Designing a nanobody against a La-type RNA-binding domain

Our target is an HTH La-type RNA-binding domain-containing protein from Emiliania huxleyi, possibly just one domain of it. The site spans helices and adjoining loops, where two phenylalanines and a leucine lie among charged and polar side chains.

The target sequence is: MAEAASDSSLAPPAELVSQLGFYFSDSNLRRDRFLIRLTGADGTGAVPIETLATFNRVAAHTQDVGVIVAALRQAPGLVVSDDEQSVRRVSPLP

Our binder, a nanobody (VHH), starts as: EVQLVESGGGLVQAGGSLRLSCVASGISVSKHPLAWYRQPPGNERDWVATILKSLILYADSVKGRFTVSRDNAKNTLYLQMNSLEPEDTATYYCWDKNNDIWGQGTLVTVSS

In silico complex, binder last:
Amino acid sequence: MAEAASDSSLAPPAELVSQLGFYFSDSNLRRDRFLIRLTGADGTGAVPIETLATFNRVAAHTQDVGVIVAALRQAPGLVVSDDEQSVRRVSPLP
Amino acid sequence: EVQLVESGGGLVQAGGSLRLSCVASGISVSKHPLAWYRQPPGNERDWVATILKSLILYADSVKGRFTVSRDNAKNTLYLQMNSLEPEDTATYYCWDKNNDIWGQGTLVTVSS
């Protein structure tokens, strides 16, 4: 049985979780000219995870989509789709 | 060093067509999130299209008339503009989301 501490693929980097949460945050999303076009003005539109993988600050942590999905599942206020291809905010922007 | 260079602008009559190019260096047009914007004379920059790996989004005002494509061998993003109207007159820019880099722009003038 593998120890969780020795297997980084099971625990996404904390900085990646924080970065992904920040992109969709109340303080950032409205001002992100790229992401707002995908989410729509209220912030609830689904964003393809393959698109997030193209962001420099995401790619700097990993190119493994599975790690990105794991990080998105840990970010509060986000829902990953059942097919694991997209993510959206649970709540609209205030 | 990332650079984006637009070209292909010019004077065209209403109803005409024009193809703009954005040649990239330092990034790959096939993998980087890119966009087309335009700035009408005396106005703010307006969003035209967002280019994702698998999907392209268009502003409602250009949907059905403008088409984005890529040529990966030339590392070039294209904007095919059909059925041009005088309100399409603007300087057109490509934009690289990751580096927040704009090209110098290419002027399109649509005469009535």

Residues are numbered sequentially along each chain, without an antibody numbering scheme. All structures and effects on binding come from computer prediction, and none from a laboratory measurement. At each step, a script makes one or more mutations in the parent, meaning the best design so far.

1. In the computational model, does K97Y tighten or loosen the complex? It tightens it greatly. In CDR3, the lysine lies against target F34 and F55. Tyrosine keeps both contacts and adds packing and a hydrogen bond with target D32. Its ring probably suits the two phenylalanines while offering a polar tip. Binder D100 loses its salt bridge to target R33, yet this variant becomes the parent.

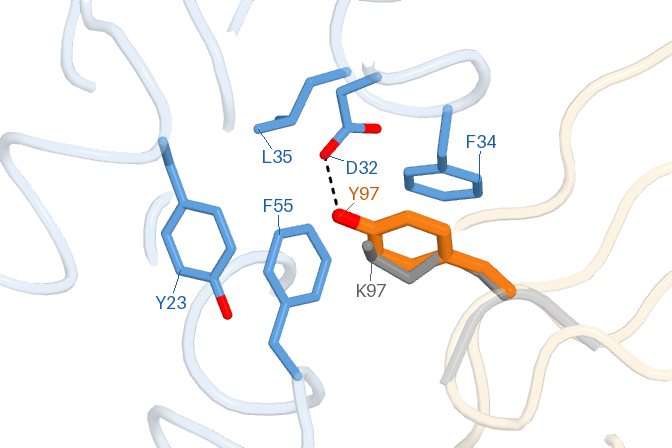
K97Y, with the old side chain in gray, the new one in orange, and target residues including D32, F34 and F55 in blue. Here and below, any dashes link polar atoms that lie close in one sampled model; the discussion ignores those that don't recur across predictions.

2. Would you call the variant with P33M and W95Q better, worse or a tie? Far worse, by prediction. In the parent, CDR1's P33 rests on target F34, T54 and F55, and CDR3's W95 on target R33 and F34. The variant cannot be placed reliably. Disturbing two partners of F34 may be too much, though we cannot divide the blame.

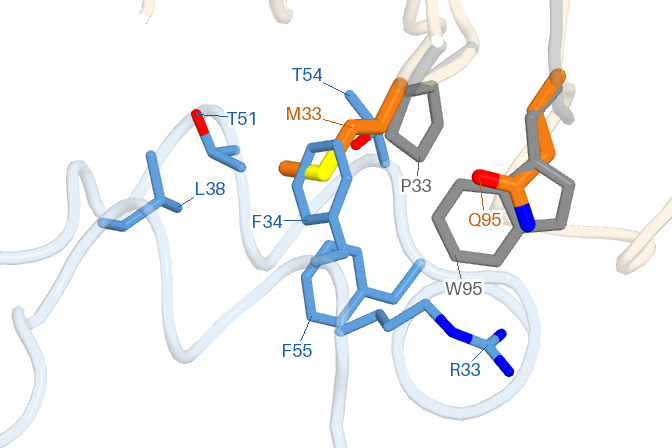
P33M and W95Q overlaid on the parent's pose, near target R33, F34, T54 and F55.

3. Is K53L harmful or helpful? Neither, apparently, as predicted binding is about the same. The CDR2 lysine lies against target E50, and leucine reaches both E50 and target T54. The extra contact brings no clear gain, so the parent stays.

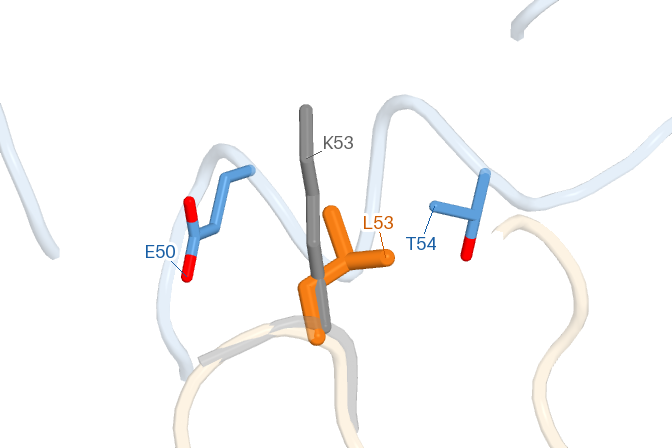
K53L beside target E50 and T54.

4. Do L52V and S54R cost us anything in binding? No, predicted binding improves, and both CDR2 mutations are carried forward. L52 touches target F34 and L38, whereas the shorter valine meets target F34, T51 and T54. S54 gives up its hydrogen bond to target E50, and arginine finds no lasting partner here. Elsewhere, binder K53 gains target T54, binder L55 gains target L38, and binder D100 regains its salt bridge. The loop may be settling more snugly, but neither mutation can claim the credit alone.

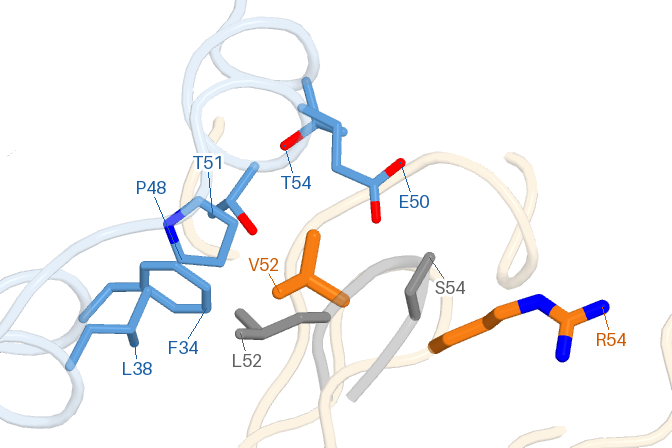
L52V and S54R with target F34, L38, E50, T51 and T54.

5. Does S30E tighten or loosen the modelled complex? Neither; it holds about as well as before. This CDR1 position makes no consistent target contact as serine or glutamate, so the new charge presumably has nothing to act on. We keep the parent.

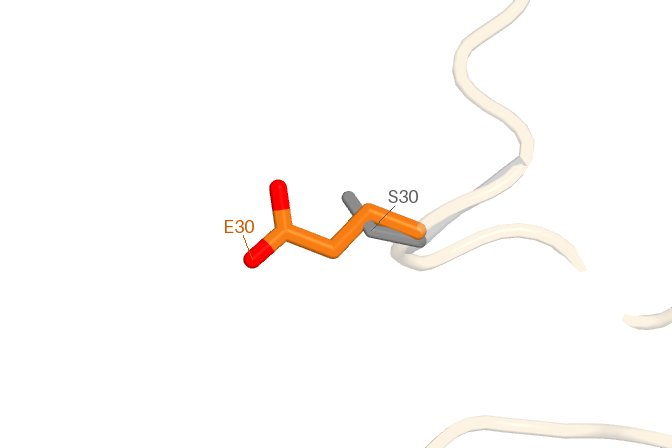
S30E, with no target residue near enough to draw.

6. How would you tag S30E together with K31R: better, worse or tie? A predicted tie. Binder position 30 remains out of contact, and its CDR1 neighbour only grazes target T54, whether lysine or arginine. Exchanging positive side chains at the rim seems to matter little, and the pair is not adopted.

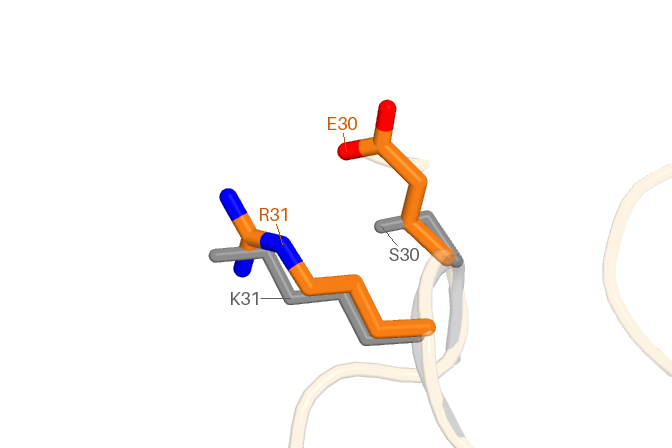
S30E and K31R, with no target residue within drawing range.

7. Is the combination of K31R, L34A and L57Y harmful or helpful? Very harmful, the model suggests. In CDR1, position 31 still grazes target T54 and position 34 still grazes target F34. In CDR2, tyrosine keeps the leucine's contact with target L38, but binder L55 loses its own. The larger ring may displace that neighbour, or alanine may leave the nanobody less well supported internally. Step 6 makes K31R the least likely cause.

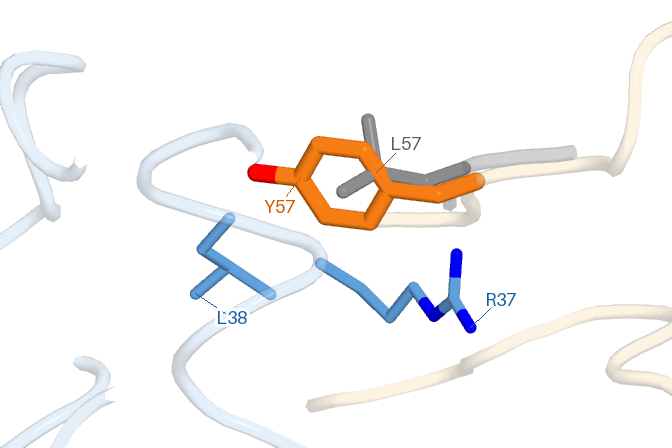
L57Y beside target R37 and L38.

8. Do L34W and T50W cost us any binding? Yes, a great deal is predicted to be lost. In the parent, CDR1's L34 only brushes target F34, while CDR2's T50 sits against it. With two tryptophans, no dependable arrangement emerges. There is plausibly too little room for so much bulk, at the interface or within the nanobody.

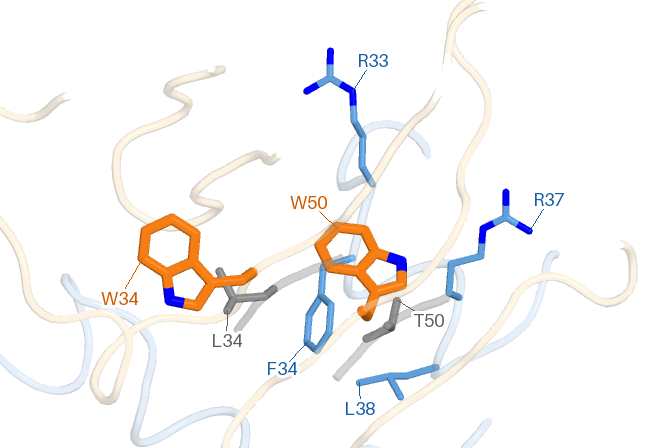
L34W and T50W with target R33, F34, R37 and L38.

9. In the model, does D100L tighten or loosen the complex? It loosens it severely. The CDR3 aspartate forms a salt bridge with target R33, and the leucine variant has no trustworthy placement. It is tempting to blame the missing bridge, but step 1 improves despite losing it. A greasy side chain may simply be ill suited to this polar spot.

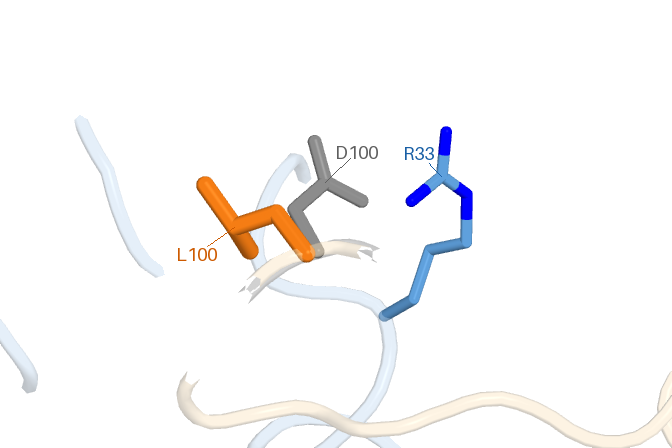
D100L overlaid on the parent's pose, beside target R33.

10. Is the variant with P33A, L57F and D100N better, worse or tied? Much worse, in the prediction. All three binder loops change: P33 normally meets target F34, T54 and F55, L57 meets target L38, and D100 pairs with target R33. The variant's position is too uncertain to read new contacts. Losing proline's rigid ring is one suspect, as in step 2, but neither step isolates it.

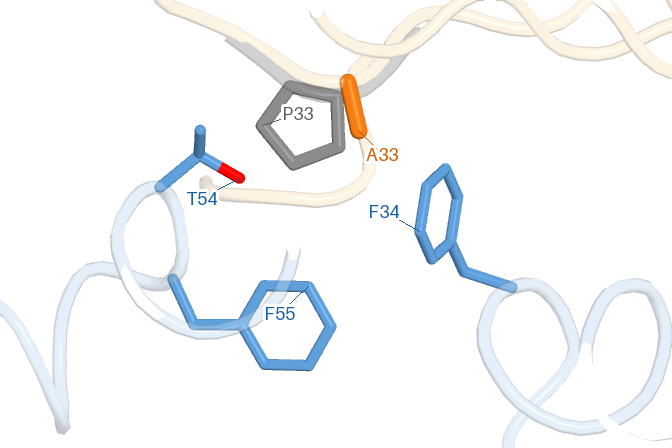
P33A overlaid on the parent's pose, near target F34, T54 and F55.

11. Are L57R, Y97E and N98L harmful or helpful? Apparently very harmful to predicted binding, with no convincing complex to inspect. Charges replace binder L57, which covers target L38, and binder Y97, which lies on target D32, F34 and F55. Glutamate could also repel D32. Meanwhile, leucine's side chain cannot reproduce binder N98's hydrogen bonds to target N56 and the backbone of target T54 and N56. Any of these could contribute.

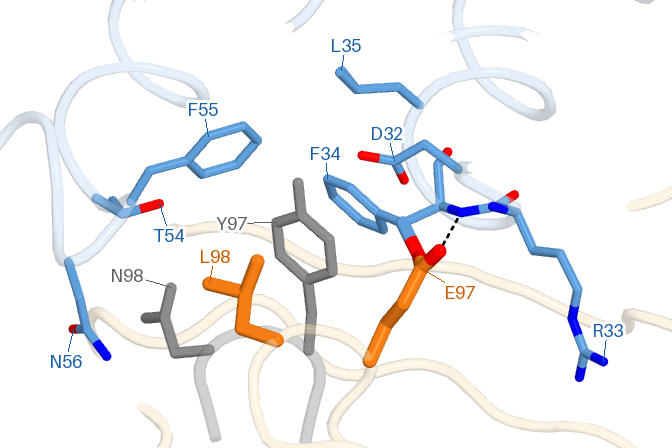
Y97E and N98L with target D32, F34, T54, F55 and N56.

12. Do K31R, H32S and K53L cost us anything? No, the design gains predicted binding and becomes the parent. In CDR1, R31 brushes target Q63 as well as T54, while S32 drops the histidine's faint contact with target N56. In CDR2, L53 lies against target E50 and T54, where this parent's lysine meets only T54. K31R and K53L have each appeared in ties, so H32S or the combination may matter; these small contact changes do not settle it.

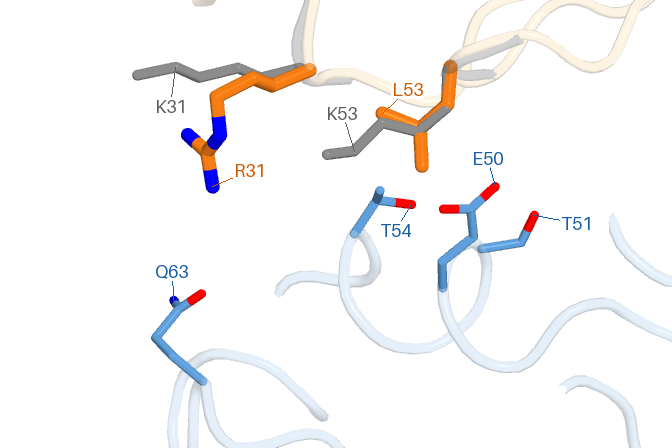
K53L and K31R with target E50, T51, T54 and Q63.

13. Do N98D and N99P tighten or loosen the computed complex? They loosen it. In CDR3, aspartate still lies on target F55 and N56, but the hydrogen bonds rearrange: the one to target T54's backbone goes, and one to target R57's backbone appears. Binder position 99 skims N56 either way, and framework Y37 gains a hydrogen bond to target R33's backbone. Aspartate lacks asparagine's side-chain donor and proline constrains the loop, either of which might outweigh the new bonds.

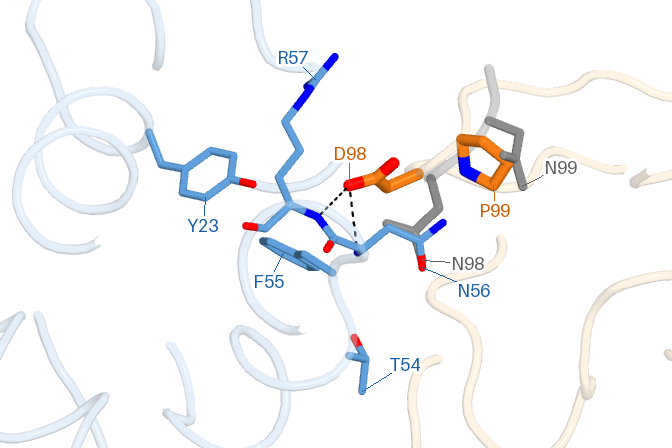
N98D and N99P with target T54, F55, N56 and R57.

14. Which tag fits L57M with W95Q: better, worse or tie? Worse, as modelled. Methionine in CDR2 preserves the leucine's contacts with target R37 and L38. In CDR3, tryptophan covers target R33 and F34, whereas glutamine scarcely reaches R33. Losing that broad ring is the likelier cause, although W95Q is not tested alone.

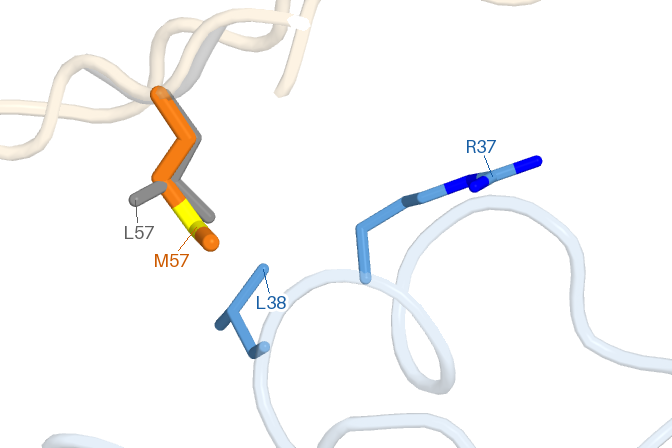
L57M beside target R37 and L38.

15. Is D100Q harmful or helpful? Neither, apparently; predicted binding holds and the parent stays. The salt bridge to target R33 disappears, and glutamine makes no stable contact in its place. The bridge therefore looks dispensable. Set beside step 9, this suggests that polarity matters more than charge here, though the two parents differ.

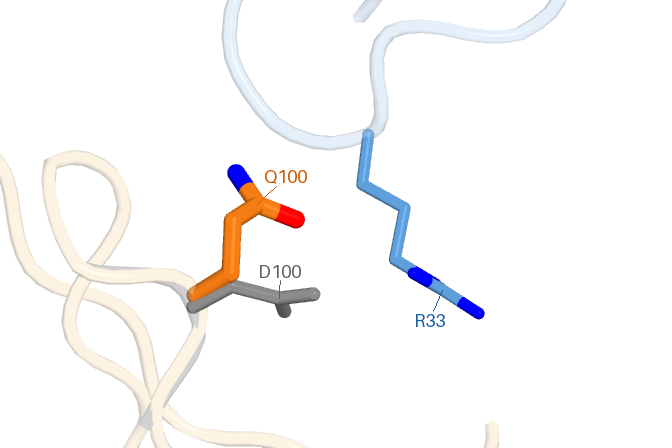
D100Q beside target R33.

16. Do Y97L and N99K cost us binding? Yes, the predicted loss is large, and the model finds no reliable way to seat the variant. Leucine lacks the ring and hydroxyl of binder Y97, which engages target D32, F34 and F55, while binder N99 has only a glancing contact with target N56. That points toward the tyrosine's removal, without excluding an effect of the added charge.

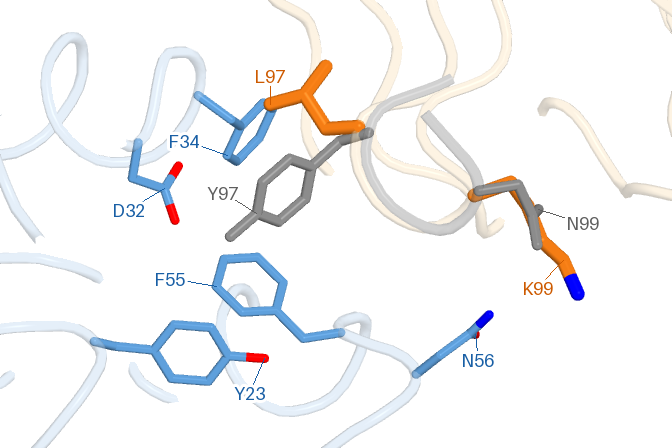
Y97L and N99K overlaid on the parent's pose, near target D32, F34, F55 and N56.

The best design comes from step 12 and carries K31R, H32S, L52V, K53L, S54R and K97Y. It is predicted to bind far better than the start, with a confidently modelled interface in which binder R54 now forms a salt bridge with target E50.

Its sequence is: EVQLVESGGGLVQAGGSLRLSCVASGISVSRSPLAWYRQPPGNERDWVATIVLRLILYADSVKGRFTVSRDNAKNTLYLQMNSLEPEDTATYYCWDYNNDIWGQGTLVTVSS

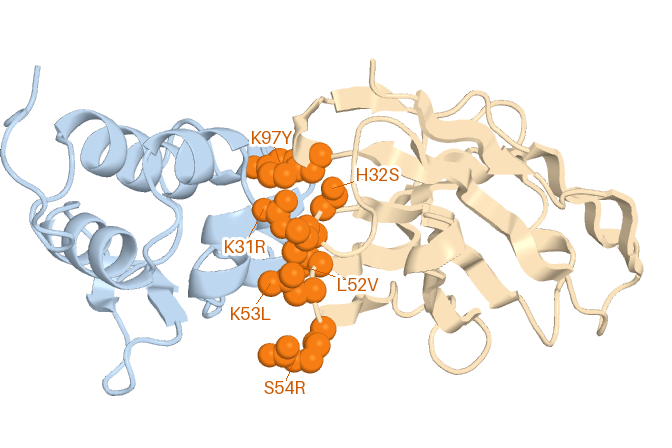
The whole final complex, with the target pale blue, the binder pale orange, and side chains that differ from the start as orange spheres.

So what does this target want from a binder? The predictions favor close cover of its F34 and F55, most clearly by a tyrosine at binder position 97 that also hydrogen bonds to target D32. Around it, they favor the binder's compact P33, T50 and V52, a broad aromatic W95, and an N98 amide that bonds to the target backbone, although that evidence comes from combined mutations. Binder leucines 55 and 57 cover target L38, while framework Y37 and W47 lie against target R33 and R37 respectively. At binder position 100, either aspartate or glutamine serves.

The predictions disfavor leucine at binder position 100, paired tryptophans at 34 and 50, and combinations that remove the rings at 33, 95 or 97 or the amide at 98. At the rim, they appear largely indifferent to the changes tried at binder positions 30 and 31.